Reading a minibinder's interface with a halobacterial DUF5666 protein

How does a small protein grip a surface where acids, arginines and hydrophobic side chains lie close together? Covering the greasy parts releases water, but any charge or backbone amide buried along with them needs a new partner. That is the problem at this site on a DUF5666 domain-containing protein from Halobacteria. All structures and binding effects here are computed predictions, not experimental findings.

Target sequence: MNRRAFLACVPTVALAGCFYRLGLAERVVVLEKTIEGVEVDLETGERRTVTLLTRRDGPEGPTYETVHDDLEGTVSDDEPLAFEGDLRQDLESTYPEIRLRARVCDSAPLEDPDAASGCRSVSIVSEDFDEVRVGDVIDVRESDDGIGLLEVHKRREDR

Starting minibinder, 94 residues: QKKASVFFNPEIRELRIKLWVILKKLGPKYSHLPPYVSFSSMSPSEYLKNIEEGIKALEEELKKTENEEEKKKLEEMIKILKEEEEIVKKFLNQ

A model of the two together, with the target as the first chain:
Amino acid sequence: MNRRAFLACVPTVALAGCFYRLGLAERVVVLEKTIEGVEVDLETGERRTVTLLTRRDGPEGPTYETVHDDLEGTVSDDEPLAFEGDLRQDLESTYPEIRLRARVCDSAPLEDPDAASGCRSVSIVSEDFDEVRVGDVIDVRESDDGIGLLEVHKRREDR
Amino acid sequence: QKKASVFFNPEIRELRIKLWVILKKLGPKYSHLPPYVSFSSMSPSEYLKNIEEGIKALEEELKKTENEEEKKKLEEMIKILKEEEEIVKKFLNQ
């Protein structure tokens, strides 16, 4: 846990309560987390976005729906998706740009994730990406640029 | 948040891609050159410090480099990092 996470937790809790009461915060469910890489052809400069890892909620719990061939064996199905450690170092050395995304929904029933509603894909910074898990209920502030985590309201296992 | 995230700046992203391309074209003997900056785990002040350390590392490598084509690439990387430095400084002054 780095110093920014400590500071964000304390003021974020107070701020989330205030924003929620004033209608400035949203409560959403994390349906998916995705790590994307940008590939660049060194001769032409052409760019392509590649899905590297997607962890998605399912009726029997979260699983890895997409694992890029180059990453096979680096994650296990019971492991939350985080952008840290050796994975982070390897991906940042391979790709000029890594994008962290979440699919968040206004509702996503545990028993039937296909009944999820109000879903959208948003950008998320790495410290928030690592703090949230697939299936969590979270309080966020949304903007055109993505989401900012205010609070993890409830873990999937506590729902 | 907009205020906290210099890394969502499209100009920064573009400069980092350009830097990465040049470094890859230089090849593996230069793989020790400036550490890539993680987009989202670093404060703008830490990012600025890493840019300055990267410039110093490139300037030191430039002194050792005899190949003119490689020297031009290293000089271009320094220019890109200096452009990035100015953007981050402006962001810090908001």

Each candidate is made from the current lead, the best design so far, and compared with it. Replacements are always in the binder.

The candidate bearing A4Y+E14D+P34L is predicted to outperform the starting design and becomes the current lead. In helix 2, binder L34 rests against target S93, where proline had no steady contact. The shorter acid at 14, in helix 1, keeps the salt bridge to target R47, and loop position 4 still has no steady partner. The pose shifts, and binder F39 gains backbone hydrogen bonds with target P96 and I98. That pairing plausibly helps, but no single replacement can take the credit.

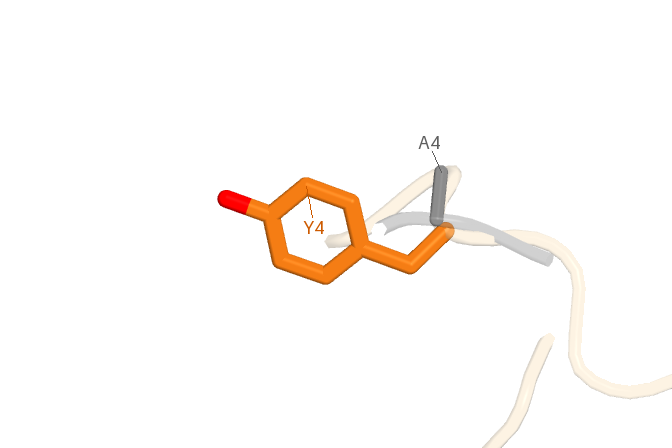
A4Y, with the old binder laid onto the new pose, the old side chain gray and the new orange; target residues, blue in close-ups, are too distant to appear. Dashes in these pictures mark polar contacts in a single prediction; the discussion ignores those that don't recur across predictions.

F39Y comes out likely tighter in the prediction and is kept. Either ring at this loop position lies against target E97, with the backbone paired to target P96 and I98. The added hydroxyl has no evident partner, so the gain may be indirect: binder W20 picks up a hydrogen bond to the backbone of target E92, although binder S40 loses its bond to that residue.

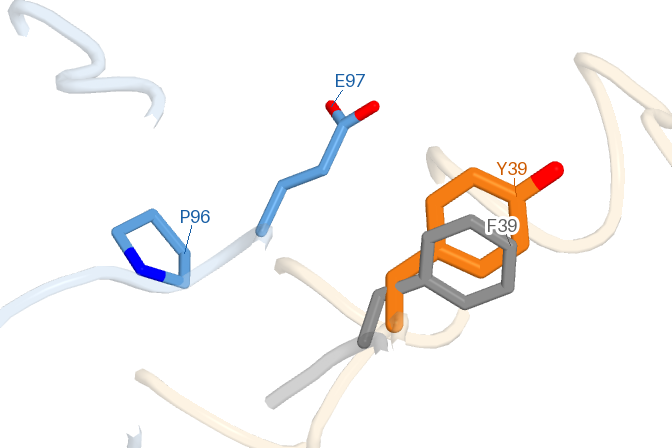
F39Y with target P96 and E97.

Given K3Y+Y4E+S5I, binding is expected to stay about the same. In this N-terminal loop, binder Y3 newly reaches target R141, G148 and L150, while E4 gives up the old tyrosine's contact with R141. Binder I5 trades a hydrogen bond to target S143 for packing against S143, G146 and I147. The gains and losses may cancel, and the current lead stays.

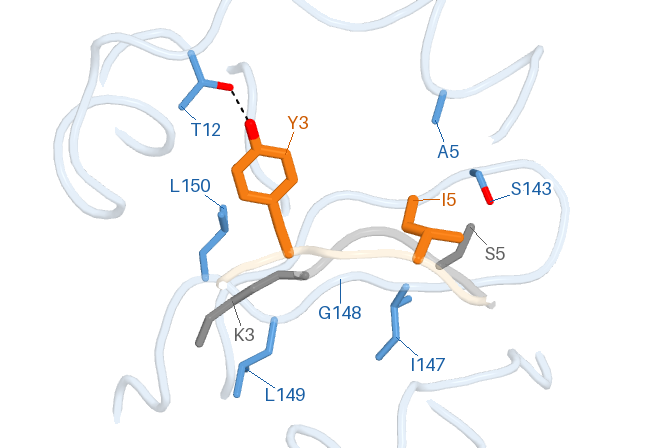
S5I and K3Y with nearby target residues, including S143, I147, G148 and L150.

For I17L+K24F+S41T, the predicted outlook is strongly negative. No reliable pose emerges, so only the old contacts can be read. In helix 1, binder I17 touches target V40 and binder K24 hydrogen-bonds to target S93, which a phenylalanine side chain cannot do. Binder loop residue S41 bonds to the backbone at target L100 and S126, where an extra methyl might crowd it. Any of these changes could be responsible, and all are dropped.

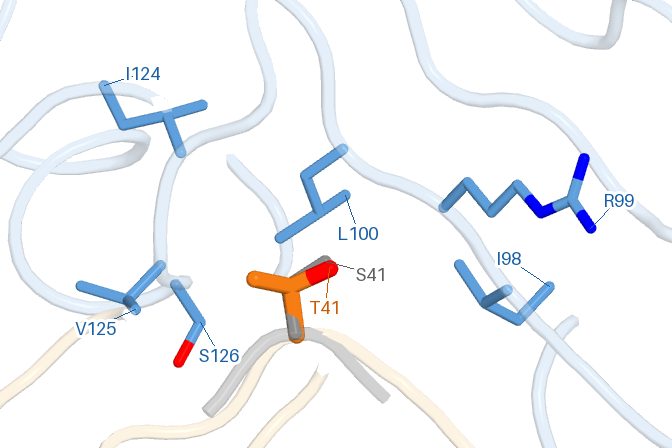
S41T with target I98, R99, L100, I124, V125 and S126.

In this binder, R13V is predicted to reduce binding and is set aside. The helix 1 arginine sits near target R47 and R99, so removing its charge looks attractive. But it also lies along target E97, which valine only grazes. Losing that contact may cost more than relieving the repulsion saves.

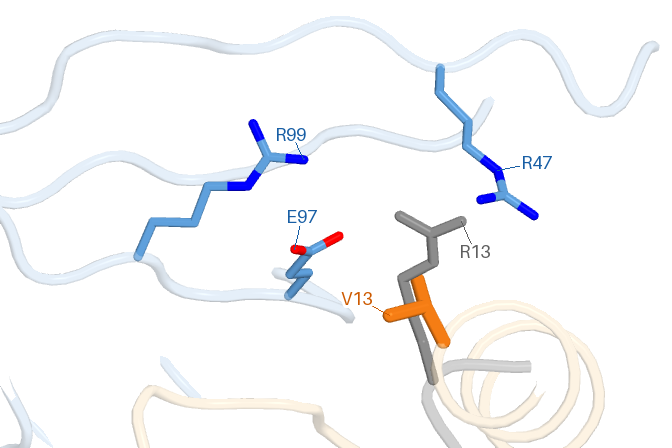
R13V with target R47, E97 and R99.

The candidate bearing L19A outperforms the current lead in the prediction and takes its place. Neither side chain at this helix 1 position makes steady contact with the target. Nearby, however, binder I17 gains packing against target R47, and binder K25 meets target L42 and hydrogen-bonds to its backbone. Perhaps the smaller residue lets the helix settle differently.

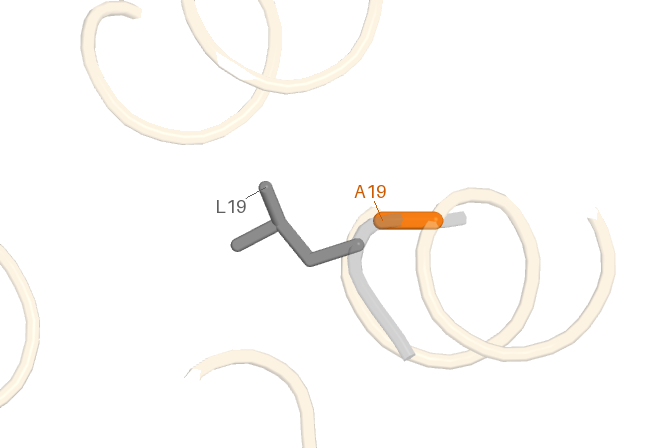
L19A, with no target residue close enough to draw.

K24D comes out likely looser in the model and is discarded. The helix 1 lysine lies against target L42 and donates a hydrogen bond to the backbone of target S93. Aspartate, short and unable to donate that bond, holds neither contact. The salt bridge from binder D14 to target R47 also goes, suggesting that the disturbance travels along the helix.

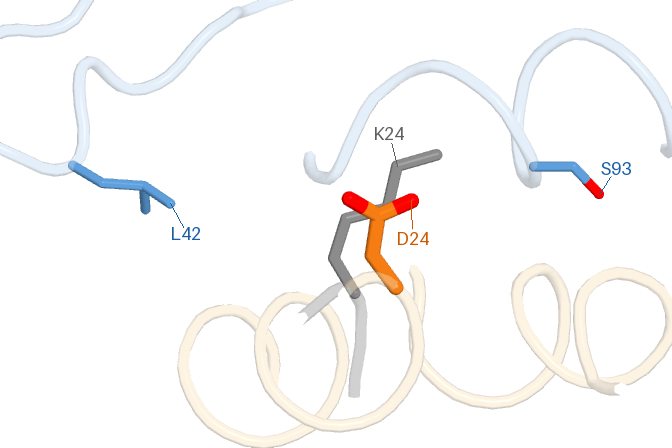
K24D with target L42 and S93.

Given E11G+S43L+T65A, the model expects diminished binding, so the current lead stands. Binder positions 11, in helix 1, and 65, in a loop, have no steady target contact before or after. Binder loop residue L43 packs against target V125, which serine only brushed, but binder S41 loses its backbone pairing with target I98. That may be a poor trade, though the replacements are not separated here.

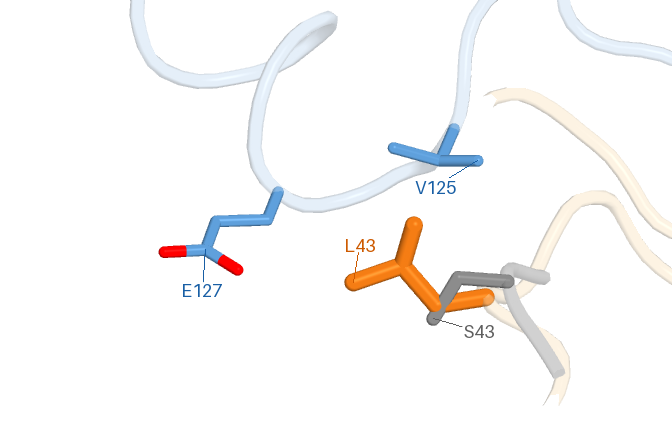
S43L with target V125 and E127.

For S5A+R13V+M42P, the predicted outlook is positive, and all three are carried forward. Binder A5 settles against target I147, where serine made only glancing contact. Binder V13 again gives up packing against target E97, and loop position 42 remains marginal to the interface, though proline may stiffen it. Elsewhere, binder E46 gains a salt bridge to target R88. Since R13V was unfavorable alone on an earlier lead, it may simply be riding along.

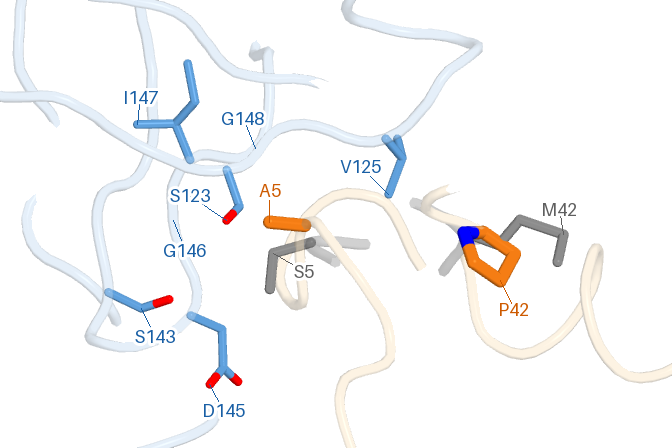
S5A and M42P with nearby target residues, including S123, V125, D145 and I147.

In this binder, D14W+K25E+S40L sharply reduces predicted binding and is dropped. Binder W14 reaches target V40 but forfeits the salt bridge to R47, and binder E25 loses lysine's hold on target L42. Binder S40 nestles among target F83, E92 and I98 and hydrogen-bonds to E92, whereas leucine makes only a bond from its backbone to target R88. The pose shifts, plausibly because several polar anchors go together.

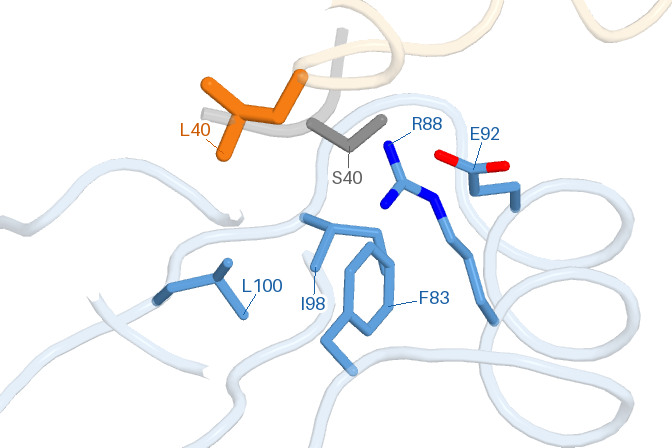
S40L with target F83, R88, E92, I98 and L100.

The candidate bearing S45E is predicted to underperform the current lead and is not kept. This helix 3 position has no steady target contact as either residue. Binder V6 loses target S123, and binder W20 exchanges target Y95 for L42, but the local contacts do not explain why.

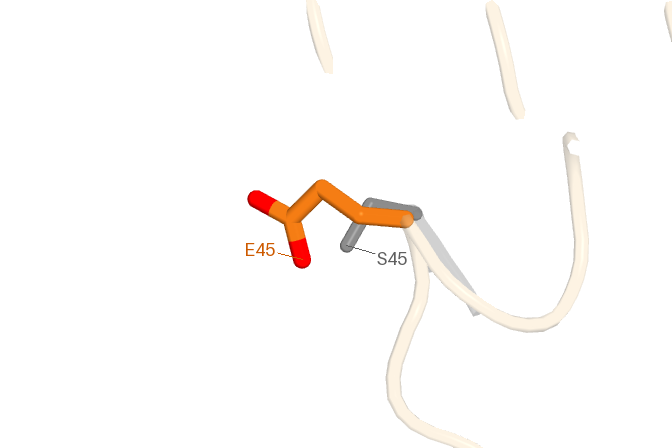
S45E, with no target residue near enough to show.

E11G alone comes out likely on par in the prediction, leaving the current lead in place. Neither residue engages the target steadily. This hints that the earlier loss with E11G+S43L+T65A came from the other replacements, although the background has since changed.

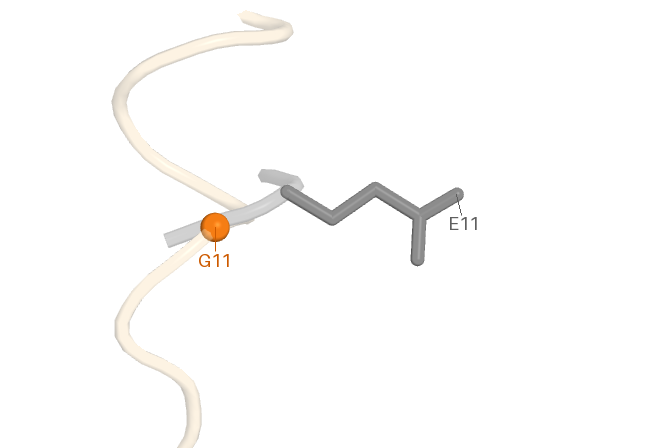
E11G, with no target residue within drawing range.

Given V6I, the model expects greatly diminished binding, and valine stays. In the N-terminal loop it fits against target S123, I124 and V125, while isoleucine makes no lasting contact. Binder F7 and F8 move onto that patch, and binder S41 loses its backbone bond to target I98. The fit may be too snug for even one more carbon.

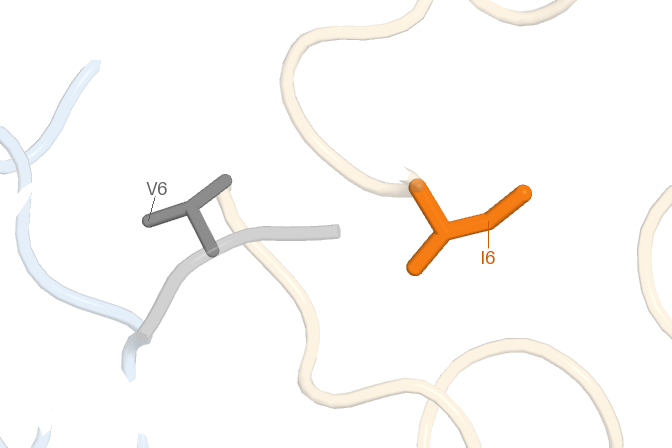
V6I, with the old binder laid onto the new pose and no target residue close enough to draw.

For S38E, the computed outlook is strongly negative, and it is rejected. The loop serine touches target E92 and hydrogen-bonds to the backbone of target Y95. Glutamate loses that bond and puts an acid against an acid. The pose shifts and binder Y39 loses its pairing with target P96 and I98, so repulsion or bulk may be prying the loop away.

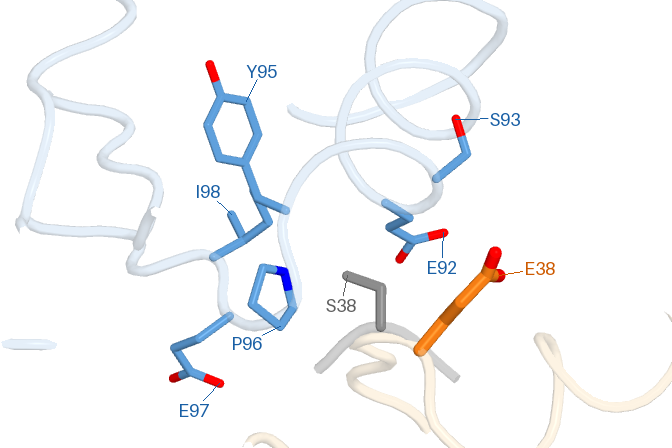
S38E with target E92, S93, Y95, P96, E97 and I98.

In this binder, L34M leaves predicted binding about the same, so leucine remains. Both side chains rest on target S93 from helix 2, suggesting tolerance for similarly sized hydrophobes. Binder K25 loses target L42 as binder W20 gains it, and binder S38 loses its bond to target Y95, with no clear net cost.

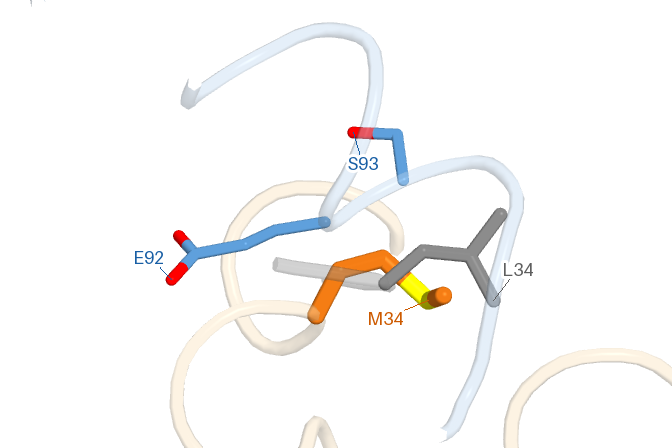
L34M with target E92 and S93.

The candidate bearing W20V is predicted to fall far below the current lead and is discarded. From helix 1, the broad indole spans target T94, Y95 and P96, while valine reaches only P96. The pose shifts, with binder I17 leaving target P96 and binder V21 leaving target L42. The ring appears to seat the surrounding helix as well as itself.

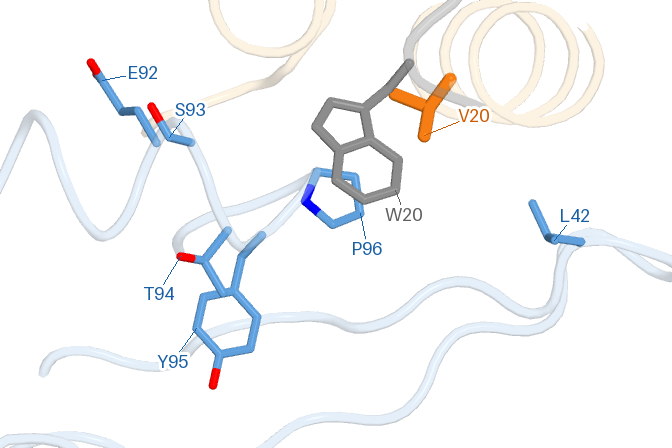
W20V with target L42, E92, S93, T94, Y95 and P96.

S43V comes out likely much looser in the model and is not adopted. The loop serine only skims target V125, and valine only skims target E127, so direct contacts explain little. Yet the pose shifts, and binder V6 and W20 lose target S123 and Y95, respectively. Together with the candidate containing S43L, this suggests that the loop accommodates larger hydrophobic residues poorly here.

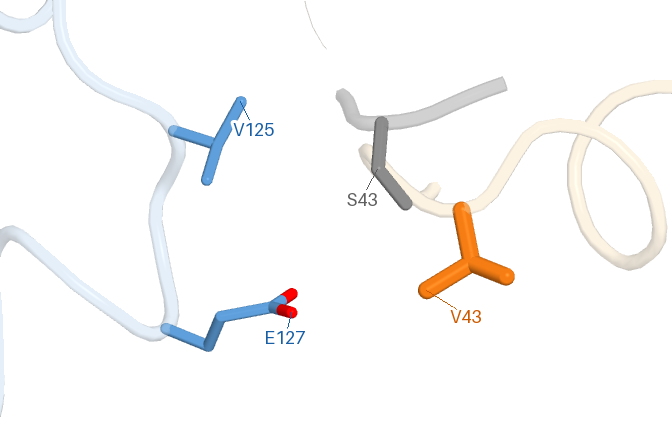
S43V with target V125 and E127.

The best design overall is the lead established by S5A+R13V+M42P. It carries A4Y+S5A+R13V+E14D+L19A+P34L+F39Y+M42P relative to the start and is predicted to bind far better, with a confidently modelled interface.

Final sequence: QKKYAVFFNPEIVDLRIKAWVILKKLGPKYSHLLPYVSYSSPSPSEYLKNIEEGIKALEEELKKTENEEEKKKLEEMIKILKEEEEIVKKFLNQ

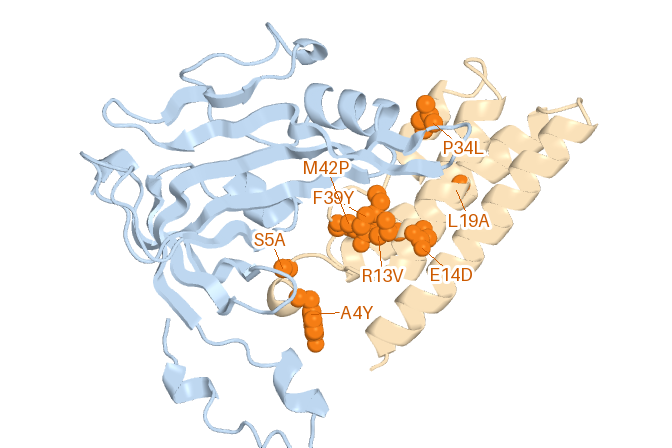
The final complex, with the target pale blue, the binder pale orange and side chains that differ from the start as orange spheres.

For this target, the predictions favor a binder loop at 38 to 41 that pairs with the backbone around target P96, I98 and S126. Tyrosine is preferred to phenylalanine at binder 39, and small, polar serine is favored at 38 and nearby 43. Serine also looks suitable at 40 and 41, though those were changed only in combinations.

On binder helix 1, they favor a broad aromatic at 20 over target T94 to P96 and a lysine at 24 beside target L42. Modelled support comes from binder I17, V21 and K25, and from acids at binder 14 and, in helix 3, 46, facing target R47 and R88. Binder 6 is best left as valine against target S123 to V125, while binder 34 accepts leucine or methionine. The predictions argue against shrinking binder W20, placing acids at 24, 38 or 45, and adding hydrophobic bulk at 6 or 43.